The target is a DUF1949 domain-containing protein from Acetobacteraceae.

Target sequence: GGLVRAYGGTAAECLRTAPSRPLVPMCGLTFHCGFSEHALMRARLLAMDATIEAETFGADGVDLRITLPQAREEEARARITDITRGQAVIRVVEDPDPETH

Starting nanobody (numbered sequentially, like the target): QVQLQESGGGTVQPGGSLKLSCSAAPEITLSKLNVGWFRQAPGQEREFVAGISNILDRPYYADSVKGRFTISRDNAMNAVYLQMNSVKAEDTAVYYCAALKPSGSIDAAEHYSYWGQGTQVTVSS

Predicted starting complex, target first:
Amino acid sequence: GGLVRAYGGTAAECLRTAPSRPLVPMCGLTFHCGFSEHALMRARLLAMDATIEAETFGADGVDLRITLPQAREEEARARITDITRGQAVIRVVEDPDPETH
Amino acid sequence: QVQLQESGGGTVQPGGSLKLSCSAAPEITLSKLNVGWFRQAPGQEREFVAGISNILDRPYYADSVKGRFTISRDNAMNAVYLQMNSVKAEDTAVYYCAALKPSGSIDAAEHYSYWGQGTQVTVSS
Repeated sequence: GGLVRAYGGTAAECLRTAPSRPLVPMCGLTFHCGFSEHALMRARLLAMDATIEAETFGADGVDLRITLPQAREEEARARITDITRGQAVIRVVEDPDPETH
Repeated sequence: QVQLQESGGGTVQPGGSLKLSCSAAPEITLSKLNVGWFRQAPGQEREFVAGISNILDRPYYADSVKGRFTISRDNAMNAVYLQMNSVKAEDTAVYYCAALKPSGSIDAAEHYSYWGQGTQVTVSS
């Protein structure tokens, strides 16, 4: 079909809802990494489109909470495991829609 | 205003034990927050004692209390505790419970948004 442009006085009231991401099932993961691993960890997770929801810095490293599509959980687990050389204990968060307020 | 309330303070002999509790108003869910204990002696700045992260329930301790104090969280009771063992005279201070959202440094008081009013701990022979 063709595109039809509508002209007239009603164009100014076109309420446009911001596009939201489709309702893709999401998962949340939490884990700890050392300071020496942190920069690479962030780079690799962001490169696979994970969202870093929270970071708590302590004396021995960083606690992280991330979210990503559930279909990519195994890939994320593999990257976290590789970077931490098997030392990270990765837990699943049941509520991946975080306190963004 | 978010309110935290400390309890369990008092006088204790050197080498003794004391357990502090931090509870929150019903609208506050402590399990969603990092919780820290800080202390302040007269004429000194407030210093970090112990904290527990929301992300992993991971405990963190100042070097001066490591091995003697234990922080814990009870989500069913919406409470955080500080078990103080082998107390020393230098542990005498007002102890404050504080909370911050999950992002930030657990040991940096300036990162905490919610504070209790404090409970006095006095170590005396």

All structures and binding effects below were predicted by computer, and none was measured.

## Step 1: Lys32→Arg

The binder's Lys32, in CDR1, had no lasting contact with the target. With arginine there, predicted affinity was essentially unchanged, and the starting design stayed. The new side chain also found no partner.

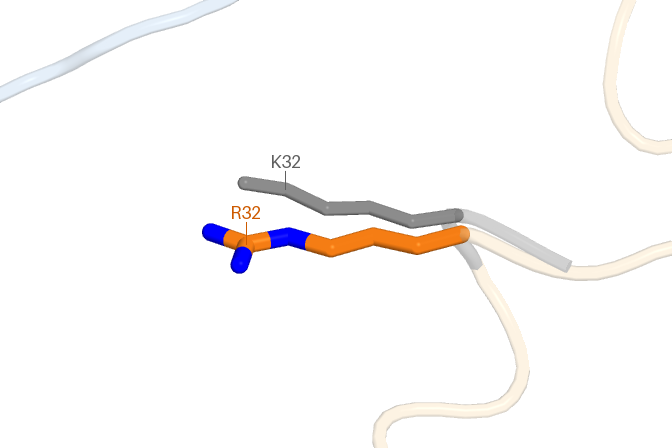
Lys32→Arg, with no target residue near enough to draw; close-ups show old side chains in gray, new ones in orange and target residues in blue. These views use one predicted model apiece and draw its polar contacts as dashes; some don't hold up in repeat predictions, and the text doesn't count them.

## Step 2: Pro59→Thr, Ser103→Thr, Asp107→Leu

The binder's Ser103, in CDR3, hydrogen-bonded to the backbone of target Glu55, while Pro59 (CDR2) and Asp107 (CDR3) made no regular contact. The modelled interaction got weaker, and the swaps were dropped. Thr103 kept the bond and Leu107 reached target Gly58 and Ala59, but binder Ser53 stopped packing against target Thr56. No single swap could be blamed.

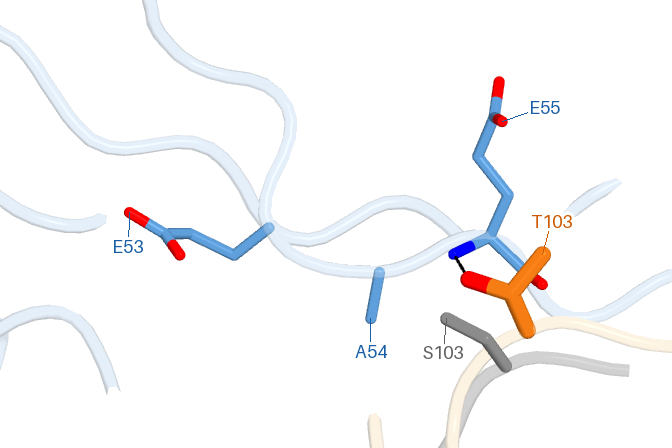
Ser103→Thr beside target Glu53, Ala54 and Glu55.

## Step 3: Ser105→Arg

Ser105, in the binder's CDR3, only grazed target Phe57. The swap was predicted to be harmless but no improvement, and was not kept. Arginine lay against the ring, a contact that apparently added little.

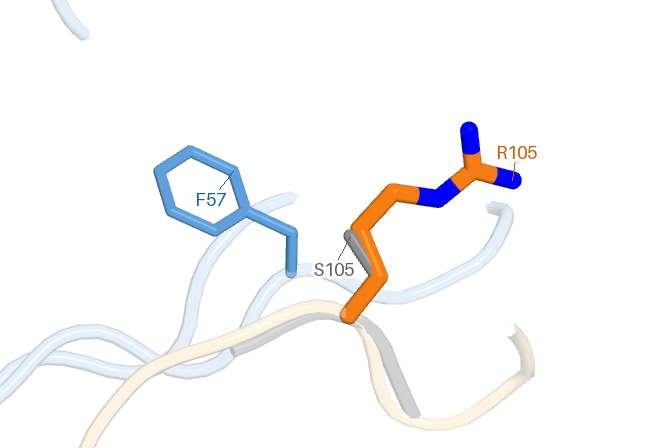
Ser105→Arg beside target Phe57.

## Step 4: Ser53→Phe

In CDR2, the binder's Ser53 rested against target Thr56 and hydrogen-bonded to target Asp63. The variant was a far poorer predicted binder and was discarded. It could not be placed reliably on the target. Phenylalanine lacks the hydroxyl for that bond and was probably too bulky for the space.

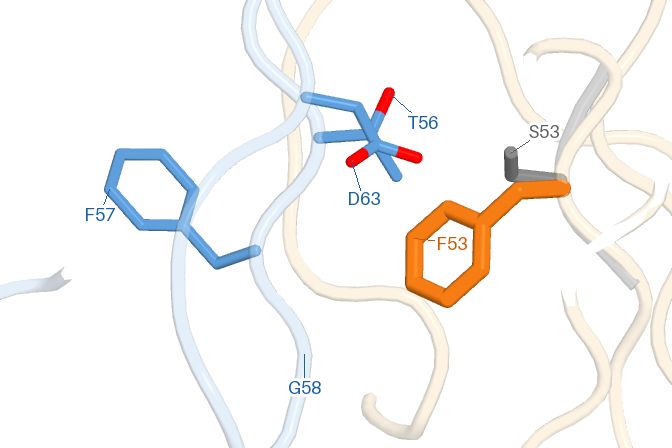
Ser53→Phe with target Thr56, Phe57, Gly58 and Asp63.

## Step 5: Asp57→Gly, Ser105→Asn, His111→Tyr

Of these binder residues, only Ser105 touched the target, lightly at Phe57; Asp57 (CDR2) and His111 (CDR3) had no consistent partner. The combination was expected to reduce affinity and was set aside. Asn105 packed against target Phe57, while binder Ser53 lost its contact with target Thr56. Glycine may have loosened CDR2, though its effect was not isolated.

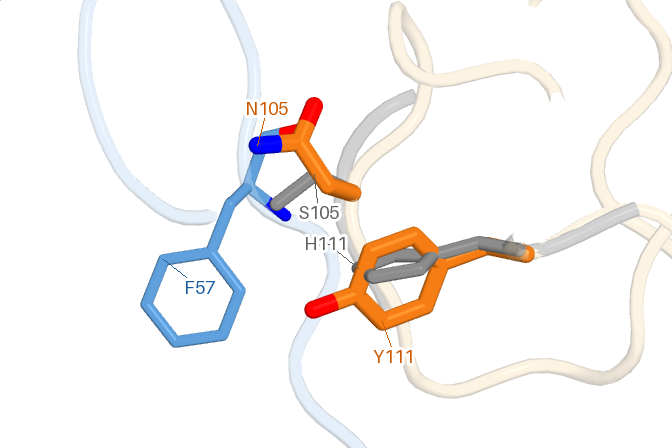
Ser105→Asn and His111→Tyr with target Phe57, the old binder overlaid on the new pose.

## Step 6: Ile55→Thr, Pro102→Lys, Ser103→Arg

The binder's Ile55, in CDR2, lay against target Thr30, Ala54, Glu55, Asp63, Leu64 and Arg65. In CDR3, Pro102 hydrogen-bonded through its backbone to target Thr56, and Ser103 bonded to the target's Glu55 backbone. Predicted binding weakened, so none of the swaps was retained.

Thr55 gained hydrogen bonds to target Thr30 and Asp63 but left Ala54 and Glu55. Lys102 bonded to the target's Glu55 backbone instead of Thr56. Arg103 formed a salt bridge with target Glu55, yet sat near the like charge of target Arg42. Repulsion and lost nonpolar packing may have outweighed the new bonds.

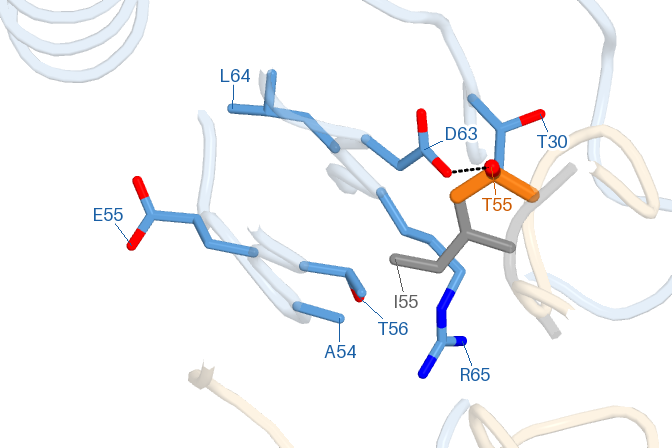
Ile55→Thr among target Thr30, Ala54, Asp63, Leu64 and Arg65.

## Step 7: Ser53→Thr

This swap added a methyl group to binder Ser53, which touched target Thr56 and hydrogen-bonded to target Asp63. The modelled interaction became much stronger, making this the best design so far.

Thr53 kept both contacts and also packed against target Asp63. Binder Tyr60 moved its hydrogen bond from target Asp63 to Asp60 and gained packing on Ala59 and Asp60, while binder Ile55 and Ile106 each gave up some packing. The methyl probably filled a small gap without costing the hydroxyl its partner.

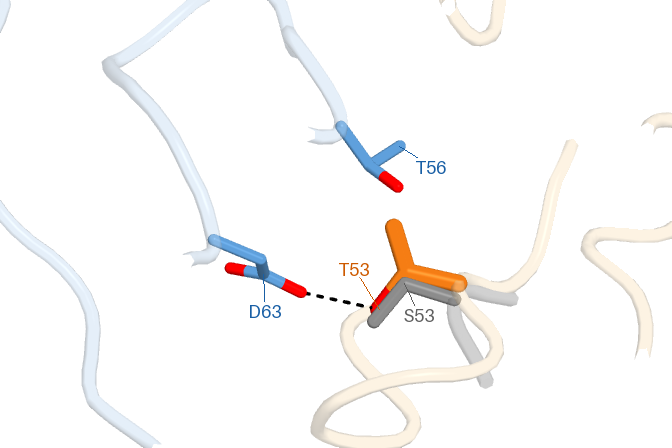
Ser53→Thr with target Thr56 and Asp63.

## Step 8: Asn34→Thr, Ile55→Phe, Arg58→Ser

The binder's Asn34 (CDR1) hydrogen-bonded to target Thr56, and Ile55 sat in the patch around target Leu64. Binder Arg58 (CDR2) bonded to target His32 and formed salt bridges with Asp60 and Asp63. Expected affinity fell sharply, and the Thr53 design stood.

Thr34 touched target Thr56 without bonding to it. Phe55 reached target Val93 but left Ala54, Asp63 and Leu64, and Ser58 offered only a hydrogen bond to target Asp63. Losing a positive charge beside the aspartates was plausibly one cost among several.

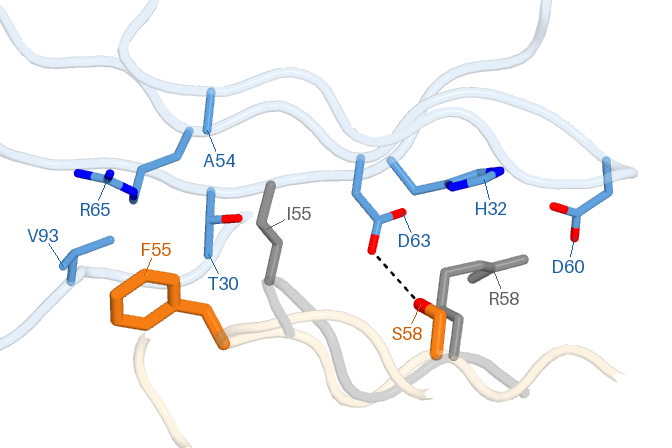
Ile55→Phe and Arg58→Ser with target Thr30, His32, Asp60, Asp63, Arg65 and Val93.

## Step 9: Leu56→Phe

Leu56, in the binder's CDR2, nestled against target Thr30, Phe31, His32 and Asp63. The swap was predicted to be very harmful and was rejected. The ring reached target Arg91 but lost His32. Binder Ile55 also left target Ala54, and binder Arg58 lost its salt bridge to target Asp60, suggesting that the larger side chain disturbed its neighbours.

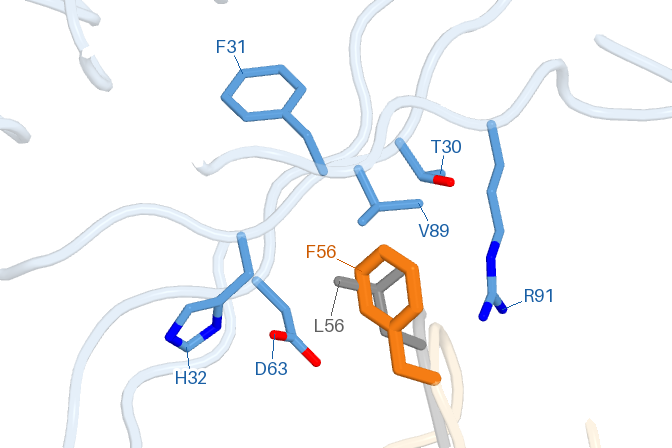
Leu56→Phe with target Thr30, Phe31, His32, Asp63 and Arg91.

## Step 10: Thr53→Ser, Pro102→Ala, His111→Tyr

Binder Thr53 contacted target Thr56 and Asp63, Pro102 bonded through its backbone to target Thr56, and His111 had no partner. The result was far inferior by the score and was not adopted. Ser53 no longer packed on target Asp63, binder Tyr60 switched its bond back to that residue, and Ala102 lost contact. Undoing step 7 likely explained much of the drop, though losing the rigid proline may have added to it.

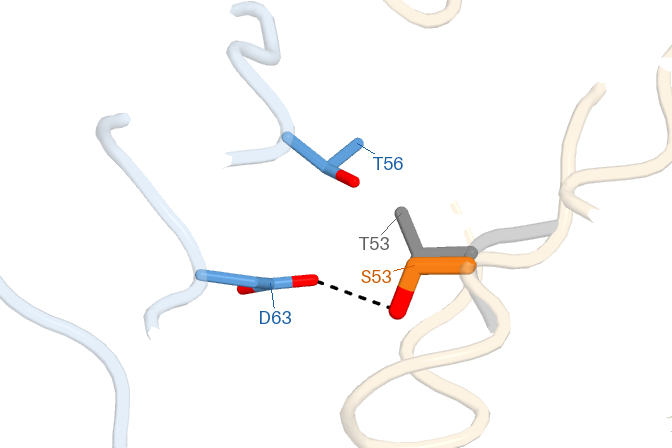
Thr53→Ser with target Thr56 and Asp63.

## Step 11: Thr53→Lys

Lysine replaced the binder threonine that sat against target Thr56 and hydrogen-bonded to Asp63. Predicted binding was much weaker, so threonine stayed. No dependable pose emerged. Although lysine can pair with aspartate, this spot seemed to need a short side chain, consistent with step 4.

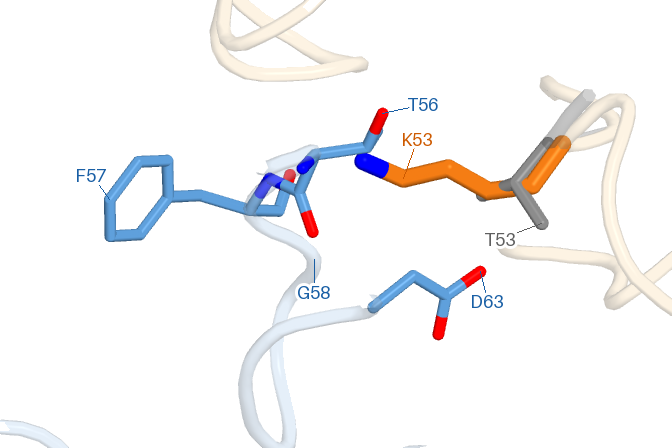
Thr53→Lys overlaid on the earlier design's pose, with target Thr56, Phe57, Gly58 and Asp63.

## Step 12: Thr53→Lys, Ile55→Lys, Ile106→Leu

Binder Thr53 bonded to target Asp63, Ile55 packed around target Leu64, and Ile106 (CDR3) paired backbones with target Phe57. The set was expected to reduce affinity greatly and was abandoned. Its position on the target was uncertain. Lys53 alone had done the same, so little could be learned about the other swaps.

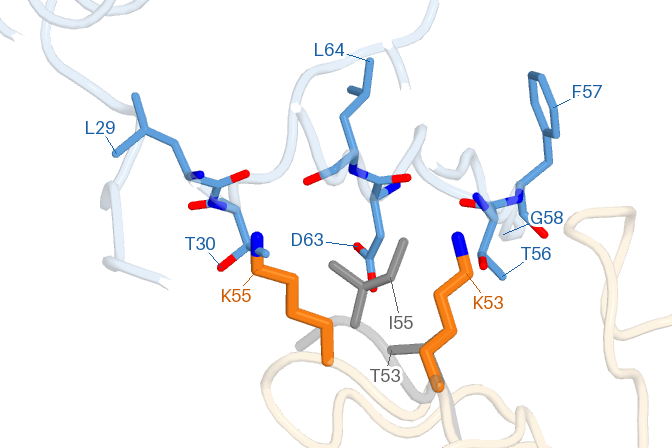
Ile55→Lys and Thr53→Lys overlaid on the earlier design's pose, with target Thr30, Thr56, Asp63 and Leu64.

## Step 13: Asn54→Ala, Ser103→Thr, Ser105→Asn

The binder's Asn54, in CDR2, hydrogen-bonded to target Arg65, Ser103 bonded to the target's Glu55 backbone, and Ser105 brushed target Phe57. This variant was a better predicted binder and became the best design so far, with all three swaps carried forward.

Ala54 gave up the bond, while Thr103 and Asn105 kept the contacts of the serines. The contacts therefore did not explain the gain. Thr103 and Asn105 had each appeared in a weaker combination, so no swap could take the credit.

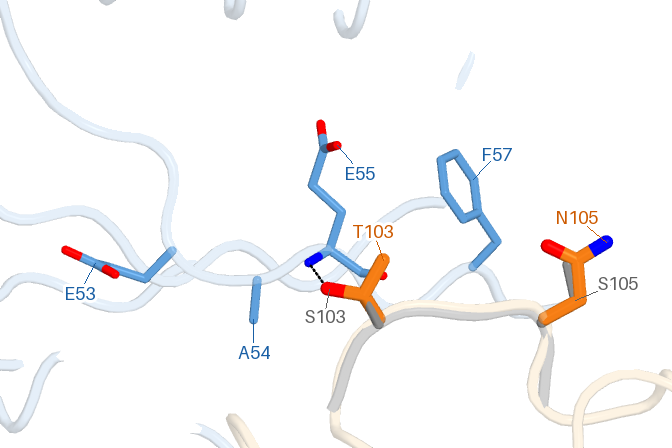
Ser103→Thr and Ser105→Asn with target Glu53, Ala54, Glu55 and Phe57.

## Step 14: Tyr60→Ser

Tyr60, in the binder's CDR2, covered target Gly58, Ala59 and Asp60 and hydrogen-bonded to the last. The swap was predicted to be harmful, and tyrosine remained. Serine bonded to the target's Ala59 backbone, and binder Asn105 and Ile106 gained some packing, while binder Leu56 left target Arg91. The gains probably could not replace the ring's broad cover of this target loop.

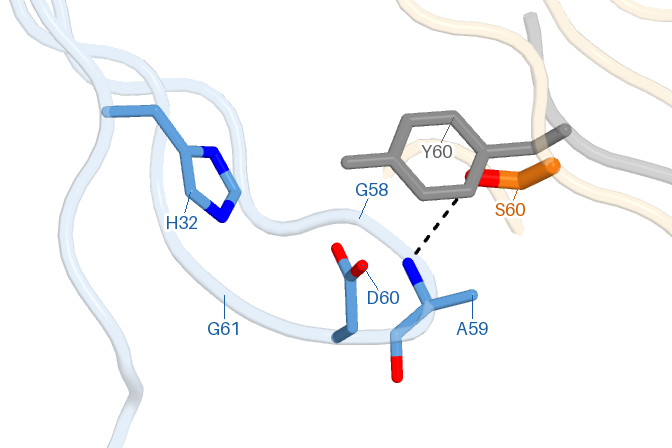
Tyr60→Ser with target His32, Gly58, Ala59, Asp60 and Gly61.

## Step 15: Leu56→Ala, Arg58→Leu, Gly104→Ser

Binder Leu56 packed around target Phe31, Arg58 engaged target His32, Asp60 and Asp63, and Gly104 (CDR3) shared backbone hydrogen bonds with target Glu55 and Phe57. Predicted affinity dropped steeply, and the step 13 design stayed. The variant had no trustworthy pose. Reduced nonpolar bulk, a lost charge and crowding of the paired backbones could each have contributed.

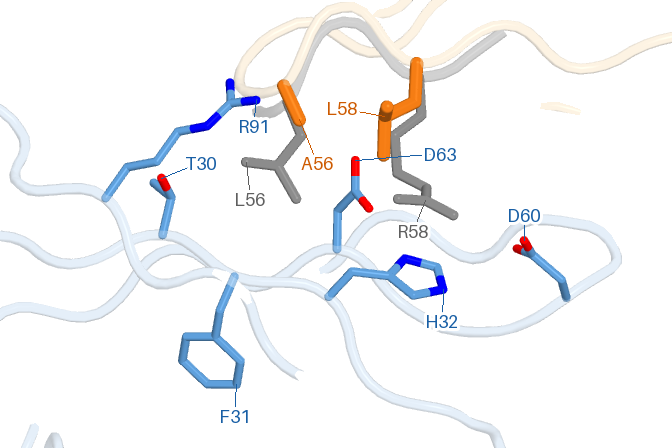
Arg58→Leu and Leu56→Ala overlaid on the earlier design's pose, with target Thr30, Phe31, His32, Asp60 and Asp63.

## Step 16: Lys32→Ala, Ile55→Leu, Tyr60→Gly

The binder's Lys32 had no partner, Ile55 spanned the patch from target Thr30 to Leu64, and Tyr60 lay over target Gly58 to Asp60. The modelled interaction weakened, and these swaps were also left out. Leu55 missed target Thr30, Gly60 only skimmed target Ala59, and binder Arg58 lost its salt bridge to target Asp63. Given step 14, removing the tyrosine was a likely contributor.

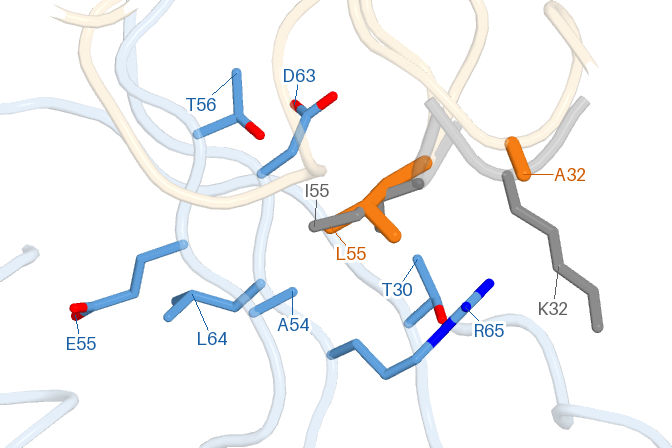
Ile55→Leu and Lys32→Ala with target Thr30, Ala54, Asp63, Leu64 and Arg65.

## Step 17: Tyr60→Ile, Pro102→Asn, Gly104→Asn

Binder Tyr60 covered the target loop at Asp60, Pro102 touched target Ala54 and bonded to Thr56, and Gly104 paired with the backbone of target Glu55 and Phe57. Together the swaps gave a much poorer predicted binder and were dropped.

Ile60 made only faint contact, and the hydrogen bonds from binder positions 102, 103 and 104 all disappeared. CDR3 probably needed the shape of proline and glycine to lie along the target strand, though their separate effects were unknown.

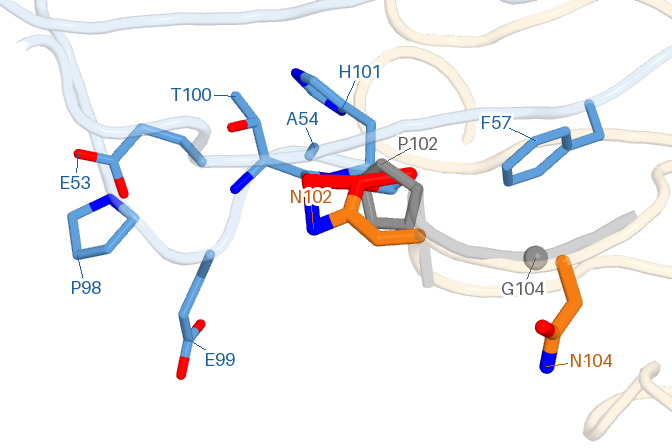
Pro102→Asn and Gly104→Asn with target Glu53, Ala54, Phe57 and Pro98 to His101.

## Step 18: Leu33→Phe

Leu33, in the binder's CDR1, made no sustained contact with the target. The swap left expected affinity about the same and was not kept. Phenylalanine did not engage the target either, which probably explained the tolerance.

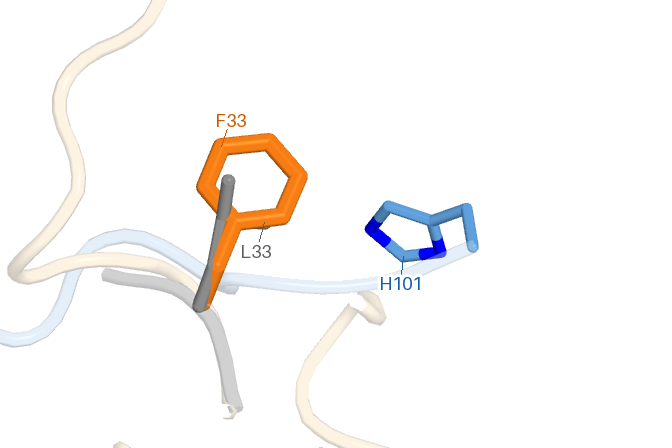
Leu33→Phe near target His101.

## What the predictions favor

The best design overall came from step 13 and carried Ser53→Thr, Asn54→Ala, Ser103→Thr and Ser105→Asn. It was a far better predicted binder than the start, with a confidently modelled interface.

Final sequence: QVQLQESGGGTVQPGGSLKLSCSAAPEITLSKLNVGWFRQAPGQEREFVAGITAILDRPYYADSVKGRFTISRDNAMNAVYLQMNSVKAEDTAVYYCAALKPTGNIDAAEHYSYWGQGTQVTVSS

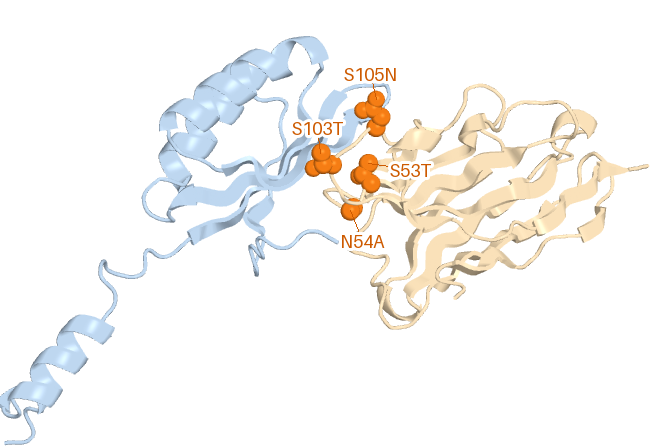
The final complex, with the target in pale blue, the binder in pale orange and side chains that differ from the start as orange spheres.

The predictions favor a small hydroxyl-bearing side chain at binder position 53, against target Thr56 and Asp63. Threonine was best, while phenylalanine and lysine were strongly disfavored. Nearby, they favor branched nonpolar residues: binder Ile55 on the patch around target Leu64, and Leu56 against target Thr30, Phe31 and His32. Binder Arg58 supplied positive charge for target Asp60 and Asp63, Tyr60 a ring to cover the target loop, and Asn34 a hydrogen bond to target Thr56.

In CDR3, the predictions favor preserving the backbone bonds from binder Pro102, Gly104 and Ile106 to target Glu55 through Phe57, with a small hydroxyl-bearing residue at 103. Evidence for these positions, and for 34, 55 and 58, came only from combined swaps.

The changes to avoid are extra bulk at binder 53 or 56, loss of the Tyr60 ring, and probably loss of the Arg58 charge or a side chain at 104. Larger residues tried alone at binder 32, 33 and 105 brought no predicted gain.